# Fitting an antibody to the mixed surface of YoeB toxin

This site on the YoeB toxin from Nitrospirota poses a problem of mixed chemistry. Hydrophobic side chains lie among acidic and basic ones, spread over helices, strands and loops. A binder has to cover the greasy parts without burying a charge that has no partner.

The target sequence: MTEICTTATFDELFLKLPKKIQAKTEEKTRLFRENHFNPILRTEKLHPRGHDVWSFRVDVHYRIVFKFTGKDTVEFRFVGHYNQIYDYNIFRE

The starting antibody Fv: VH: QVQLQQSGAELVRPGTSVKVSCKASGYTFTDYLMQWIKQRPGQGLEWIGVINPLKGKIDYNANFKGKATLTADKSSSIVYMQLSSLTSDDSAVYFCARIDIVLGENKSYWGQGTTLTVSS VL: DVVMTQTPLSLPVSLGDQASISCSSSQSLLSSNGYTLLHWYLQKPGQSPKLLIYKVSNRASGVPDRFSGSGSGTYFTLKISRVEAEDLGVYFCSQSDLYTATFGGGTKLEIK

Predicted structure:
């Protein structure tokens, strides 16, 4: 099982999401906990790849961005529309 | 290892001010909120306020507006709480805390506490 | 402002007893988003509070399964199925929002 931490920015973004997207996010996060590479999630590493920052799909438009903090531990840094990902400092150490 | 290290005990006179520090380590300082909590001897916990170190957003308990001022130094990963116009009612242990609360496994990290004694 | 009221103020027990602590709120804690951000902490003498239960019923990492939380709306309960010496201390309920928090007055769990 993957252990999840959420940043303040993630929490703020999540609480602003439409309720339907909040529900989808919870469902996909459940799948992520079971297997963060579940094929349905389309988990992928973001560029530049050296930062070890990844995303997975909530649906066709919405993403969660995360970083590994250990083998099976992650930090969620962003949730929202894919067009907004790079408006946030997601690659910070 | 997440760690919150607070400054040492303070013995001060009424009418003065004091500044308590909380140094964070083991995580990205600007990614998480920092809260401050008051505990008088033998009494419960009283929330003072919270600061977002990234945005500088601060929210105070109404009872502490004008009493407490929160600031953060991003470069040193330190949050400060200044208490002004001190009275004996301000004598307490003060904690800083990082409390994670939404989708993740919720975690709670507390400093060791700073004892403030306001004495004439 | 949400007021959190705990009962009892003091709870004397024998080791091995079941213990039950209640927390009530002046307003429903069910958010418009369907979350209930009600938490329980234990503070042992000379220590900082430690999280036991978050979001009503979820045990924090390393918390034994003899601790359980329940409730909804304005009324919540922490139960200890079999009290051990390490469980003694003061228990606090807390409600939170992203930028606010309120604590109950505490319940001291102590030996008869």
């Amino acid at each position: 099982m993957t252990e999840i931490c959420t940043t303040a920015t993630f929490d703020e973004l999540f609480l602003k999401l439409p309720k339907k997207i909040q529900a989808k996010t919870e469902e996909k996060t459940r799948l992520f906990r079971e297997n963060h590479f579940n094929p349905i999630l389309r988990t992928e590493k973001l560029h530049p790849r050296g930062h070890d920052v990844w995303s997975f799909r909530v649906d066709v438009h919405y993403r969660i961005v995360f970083k590994f903090t250990g083998k099976d531990t992650v930090e969620f840094r962003f949730v929202g529309h894919y067009n907004q990902i790079y408006d946030y400092n997601i690659f910070r150490e | 290892q997440v760690q919150l290290q607070q400054s040492g005990a303070e013995l001060v006179r009424p009418g003065t001010s004091v500044k308590v520090s909380c140094k964070a380590s083991g995580y990205t300082f600007t990614d998480y909120l920092m809260q401050w909590i008051k505990q008088r001897p033998g009494q419960g916990l009283e929330w003072i306020g919270v600061i977002n170190p990234l945005k500088g957003k601060i929210d105070y308990n109404a009872n502490f507006k004008g009493k407490a001022t929160l600031t953060a130094d991003k470069s040193s990963s330190i949050v400060y709480m200044q208490l002004s116009s001190l009275t004996s009612d301000d004598s307490a242990v003060y904690f800083c805390a990082r409390i994670d609360i939404v989708l993740g496994e919720n975690k709670s990290y507390w400093g060791q506490g700073t004892t403030l004694t306001v004495s004439s | 402002d949400v007021v959190m009221t705990q009962t009892p103020l003091s709870l004397p027990v024998s080791l091995g007893d079941q213990a039950s602590i209640s927390c009530s709120s002046s307003q429903s804690l069910l958010s418009s988003n369907g979350y209930t951000l009600l938490h329980w902490y234990l503070q042992k003498p000379g220590q900082s509070p430690k999280l036991l239960i978050y979001k009503v019923s979820n045990r924090a990492s390393g918390v034994p399964d003899r601790f359980s939380g329940s409730g909804s709306g304005t009324y919540f309960t922490l139960k200890i199925s079999r009290v051990e010496a390490e469980d003694l201390g003061v228990y606090f309920c807390s409600q939170s929002d992203l930028y606010t928090a309120t604590f109950g007055g505490g319940t001291k769990l102590e030996i008869k």

All structures here are model-generated, and the binding effects are predicted from those interfaces, not measured. Numbering is sequential along each chain. Antibody residues are marked heavy or light, and each design is built on, and compared with, the best design so far.

## The light-chain rim and the flanks of the interface

Light S32N is predicted to be neutral. The serine only grazes target K19, and so does the asparagine. Exchanging small polar residues at the rim seems to matter little, and the starting design stays.

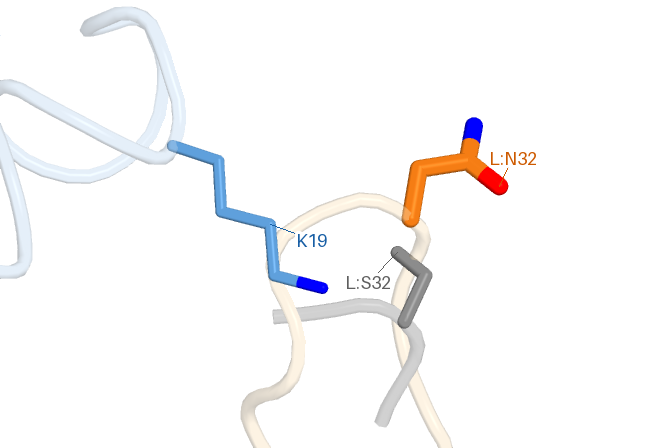
Light S32N beside target K19, with the old side chain gray, the new one orange and target residues blue. Dashes in these pictures mark polar contacts in a single prediction; the description keeps to bonds found in a majority of the models.

Heavy L33I with light Y99L is predicted to bind far worse. Heavy L33 rests against target A8, which isoleucine hardly reaches. Light Y99 lies against target E12 and hydrogen-bonds to it, whereas leucine has no hydroxyl and makes no lasting contact. Either loss could contribute, and neither edit is kept.

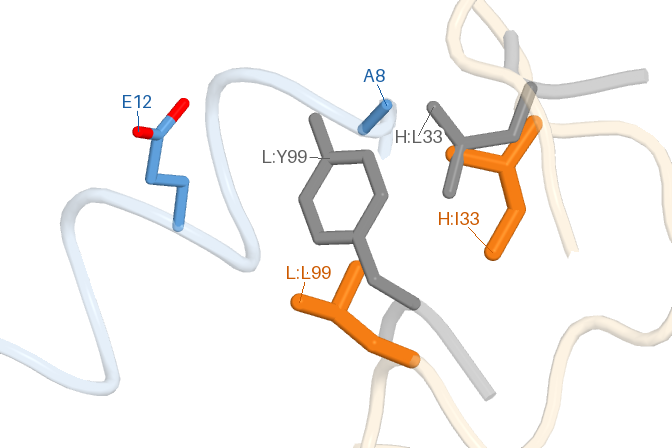
Heavy L33I and light Y99L with target A8 and E12.

The pair heavy R98D and heavy E105I is computed to be unfavorable. Aspartate gives up the arginine's faint contact with target C5. Isoleucine removes a negative charge near target E3 and meets target I4, T29 and R33, but the backbone hydrogen bond to I4 disappears. Light Y35 also loses its hold on target F14 and E26. The charge reversal at heavy 98 might disturb the loop, though the two edits cannot be separated here. Both are dropped.

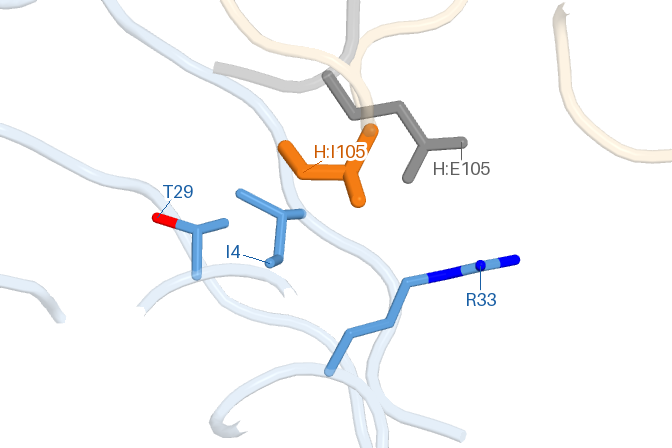
Heavy E105I with target I4, T29 and R33, the old binder laid onto the new pose.

On its own, heavy L33V is predicted to be deleterious. Like isoleucine, valine only brushes target A8. Both branch close to the backbone, so leucine's more distant branch probably reaches this small alanine better. Leucine stays.

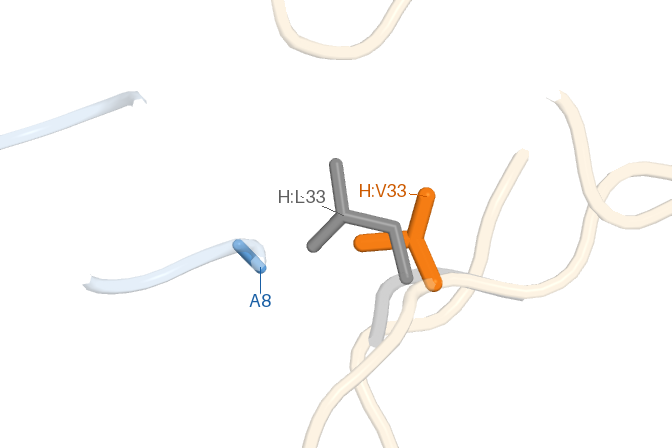
Heavy L33V next to target A8.

## Heavy CDR3 and its neighbors

With heavy V102F and heavy L103M, the antibody is predicted to bind better. Valine contacts target D11 and F14, while phenylalanine contacts D11 and L15. Methionine keeps the leucine's contacts with target F10 and F14, along with the backbone hydrogen bond to R33, and extends to T25, E26 and T29. A flexible hydrophobic chain plausibly suits this space between helices, although the gain belongs to the pair. This becomes the best design so far.

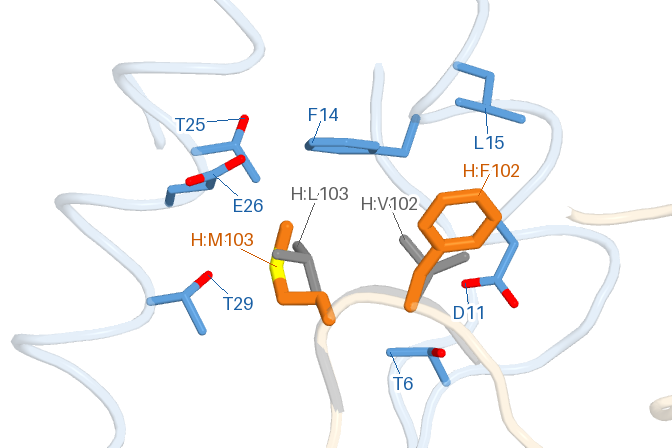
Heavy L103M and V102F among target T6, D11, F14, L15, T25, E26 and T29.

Combining heavy L54Y with heavy D100Q is computed to be strongly unfavorable. Heavy L54 skims target T9, and tyrosine finds no steady partner. Heavy D100 is only just in touch with target C5, while glutamine forms hydrogen bonds with T6, including its backbone. These added bonds do not explain the drop, and the pair is discarded.

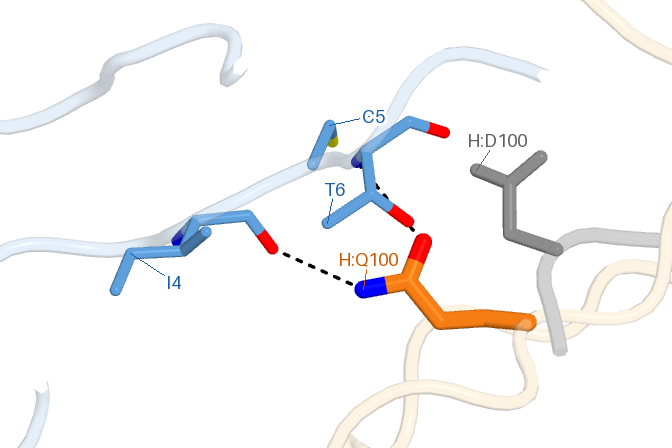
Heavy D100Q beside target I4, C5 and T6.

Heavy D100Q alone is also predicted to bind far worse. Glutamine now bonds to the backbone of target I4 and T6 and presses against C5. However, heavy F102 loses target D11, and heavy M103 loses F10 and F14. The aspartate may help shape the loop despite making so little target contact, and it is retained. New hydrogen bonds need not mean a better interface.

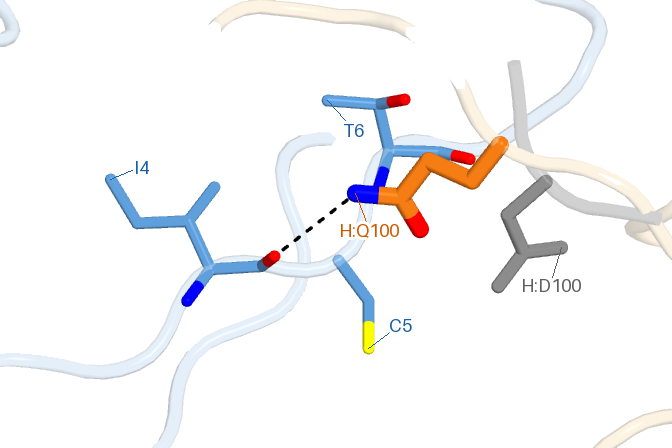
Heavy D100Q with target I4, C5 and T6.

## Heavy CDR2 and the bases of the CDR3 loops

Taken by itself, heavy L54Y is predicted to be deleterious. A marginal contact with target T9 becomes an equally marginal one with N89. The larger ring gains little, but the contacts do not show why it costs anything. It is not carried forward.

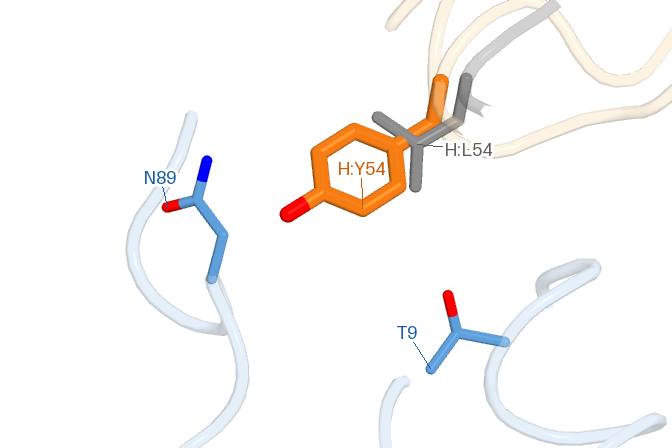
Heavy L54Y with target T9 and N89.

Heavy L54Y together with the reversion heavy F102V is predicted to bind worse. This time tyrosine lies against target R92, and valine adds F14 to the D11 and L15 contacts that phenylalanine makes. Since L54Y is unfavorable alone, it may account for the result, which says little about valine. The best design so far is unchanged.

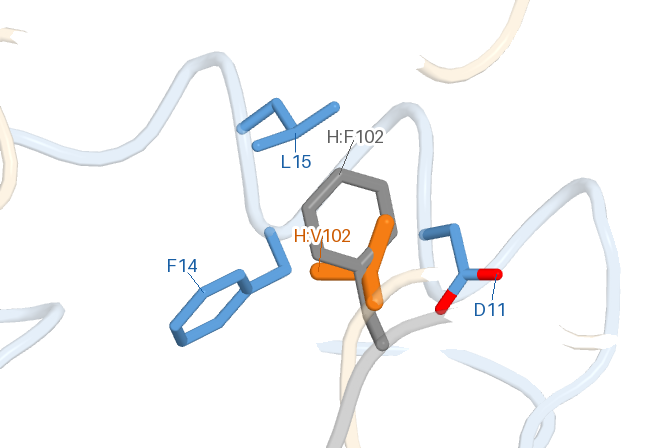
Heavy F102V against target D11, F14 and L15.

For heavy N52P, the computed effect is strongly unfavorable. The asparagine only grazes target A8 and E12, yet with proline the model cannot place the antibody reliably. Proline restricts the backbone and lacks an amide hydrogen, so it may distort heavy CDR2, but the uncertain structure cannot confirm that. Asparagine stays.

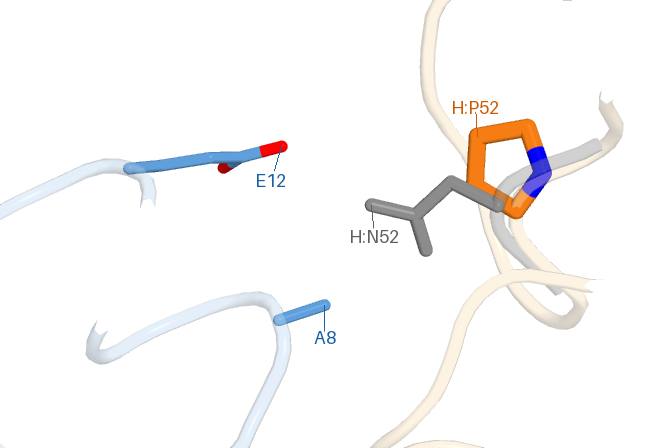
Heavy N52P near target A8 and E12, the variant laid onto the earlier design's pose.

Heavy R98K plus light L98S is predicted to be highly deleterious. Lysine preserves the charge but loses the arginine's slight contact with target C5. Light L98 covers target D11, E12 and L15, while serine retains only a trace of the L15 contact. Losing that nonpolar cover is a plausible cause, though both designs that replace heavy R98 fare worse, so it may matter too. Neither edit is adopted.

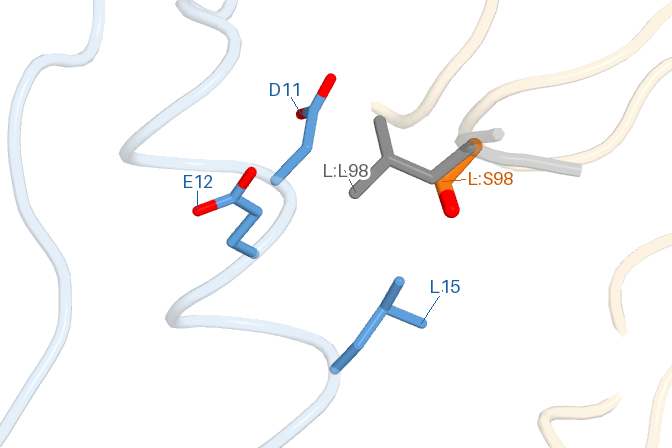
Light L98S with target D11, E12 and L15.

## The charged edges and the heavy CDR3 tip

Heavy D31E with heavy F102V is computed to be favorable. The aspartate contacts target T7, forms a salt bridge with R92 and sits near the like charge of E75. Glutamate, one methylene longer, keeps those T7 and R92 interactions and the backbone hydrogen bond to A8, and adds a salt bridge with R77. Valine again contacts target D11, F14 and L15, and heavy L54 settles against R92. Better reach into the basic patch is a reasonable explanation, but neither edit is tested alone. Both enter the best design so far.

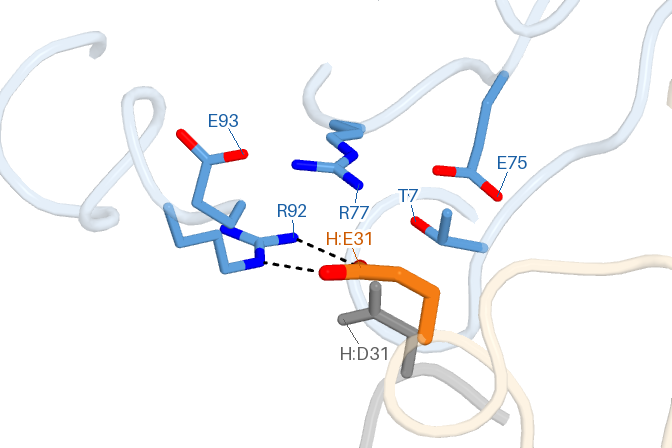
Heavy D31E among target T7, E75, R77, R92 and E93.

The single edit heavy E105Y is predicted to be beneficial. Glutamate has a salt bridge with target R33 and hydrogen bonds to the I4 backbone, but it also lies against the acidic E3. Tyrosine gives these up and rests on target I4, T29 and R33, while heavy N106 gains hydrogen bonds to T6. An uncharged ring probably suits a patch that mixes both charges with nonpolar surface. Isoleucine reached the same residues in a design that fared worse, but that design also carried heavy R98D. Tyrosine is carried forward.

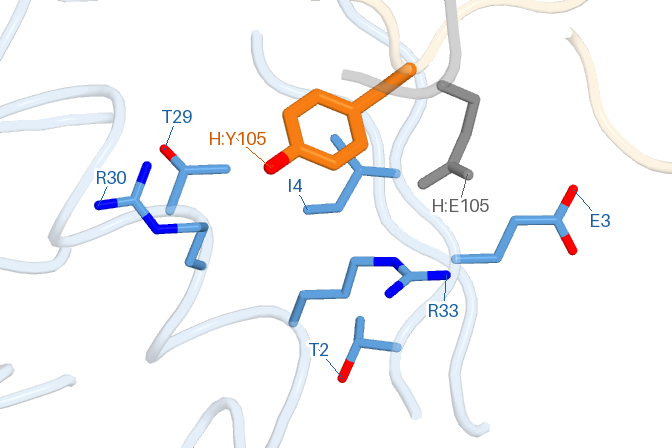
Heavy E105Y with target T2, E3, I4, T29, R30 and R33.

A design carrying heavy T28E and heavy V102M is predicted to bind far worse. The threonine hovers at the edge of target E75, R77 and E93. Glutamate moves up against E75, and heavy E31 is now also close to that charge, with less contact to R77. Methionine keeps target D11 and L15 but loses F14, as phenylalanine did in a favorable design. That makes crowded negative charge a plausible suspect, without clearing methionine. Both edits are left behind.

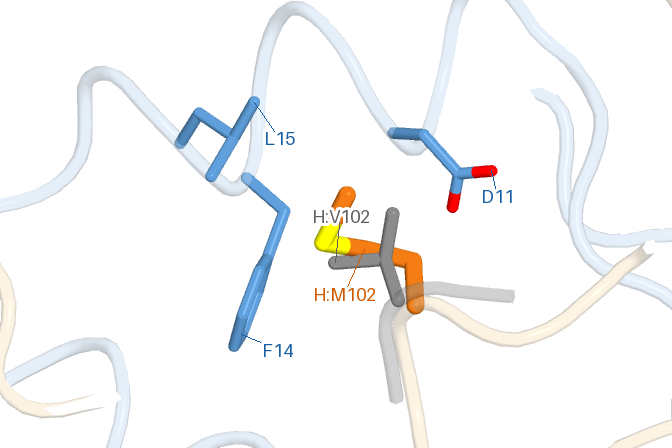
Heavy V102M beside target D11, F14 and L15.

## Light CDR1 and the target helices

Heavy M103Y with light Y35I is computed to be very unfavorable. Tyrosine at heavy 103 keeps most of methionine's contacts, trades target T29 for T6 and bonds to the E26 backbone. Light Y35 lies against target F14 and Q22 and hydrogen-bonds to E26, whereas isoleucine only skims F14. Light N33 also loses its bond to the target L17 backbone. The weakened light-chain grip could explain this, as could the rigid ring at heavy 103. The pair is not kept.

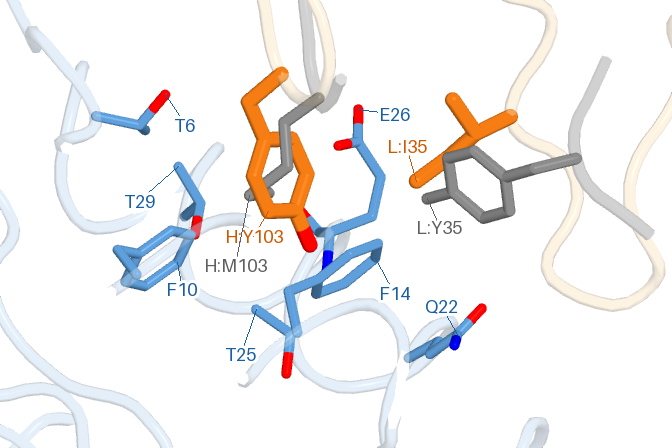
Heavy M103Y and light Y35I with target T6, F10, F14, Q22, T25, E26 and T29.

Together, light N33M and light Y99F are predicted to be strongly deleterious. Light N33 bonds to the backbone of target L15 and L17 and touches Q22, while methionine makes no consistent contact. Phenylalanine still lies against target E12 but lacks the hydroxyl that bonds to it. The antibody shifts on the target, and light Y35 loses F14 and E26. These polar groups probably help position the light chain, though their separate roles are unresolved. Both original residues stay.

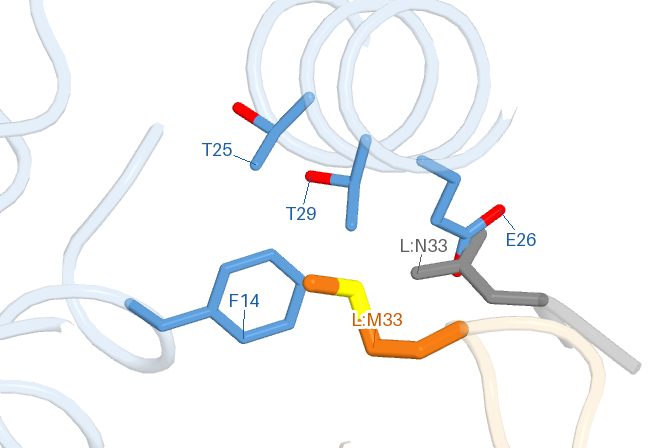
Light N33M with target F14, T25, E26 and T29, the old binder laid onto the new pose.

## The whole interface

The best design overall carries heavy D31E, L103M and E105Y, with valine restored at heavy 102 and the light chain unchanged. It is predicted to bind far better than the start, and its interface is modelled with confidence.

Its sequence: VH: QVQLQQSGAELVRPGTSVKVSCKASGYTFTEYLMQWIKQRPGQGLEWIGVINPLKGKIDYNANFKGKATLTADKSSSIVYMQLSSLTSDDSAVYFCARIDIVMGYNKSYWGQGTTLTVSS VL: DVVMTQTPLSLPVSLGDQASISCSSSQSLLSSNGYTLLHWYLQKPGQSPKLLIYKVSNRASGVPDRFSGSGSGTYFTLKISRVEAEDLGVYFCSQSDLYTATFGGGTKLEIK

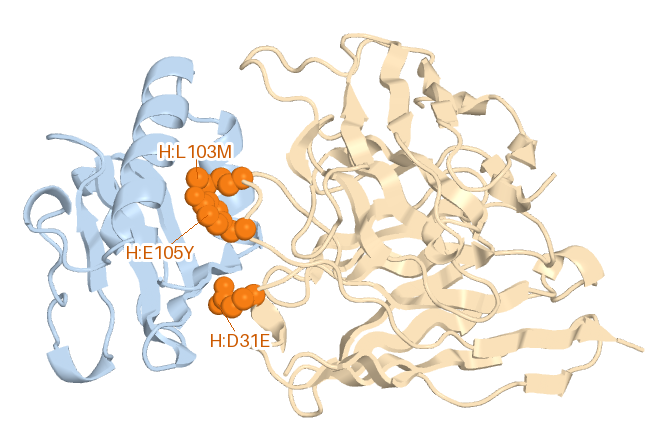
The final complex, with the target pale blue, the binder pale orange and side chains that differ from the start as orange spheres.

The predictions favor hydrophobic cover over target F10, F14 and L15, supplied by valine at heavy 102, flexible methionine at heavy 103 and leucine at light 98. They also favor leucine at heavy 33 against target A8, and tyrosine at heavy 105 across target I4, T29 and R33.

Around that core, the favored design matches polar groups closely. Heavy E31 reaches target R77 and R92, heavy Y32 bonds to E75, heavy K55 pairs with E12, and heavy N106 bonds to T6. Light Y35 and Y99 offer hydroxyls to target E26 and E12, while light N33 holds the backbone of L15 and L17.

The single edits argue against valine at heavy 33, proline at heavy 52, tyrosine at heavy 54 and glutamine at heavy 100, even though the last three replace residues with little target contact. Less directly, the paired edits argue against adding another acid near target E75, replacing heavy R98, or stripping the light chain of its hydrogen-bonding groups and nonpolar cover.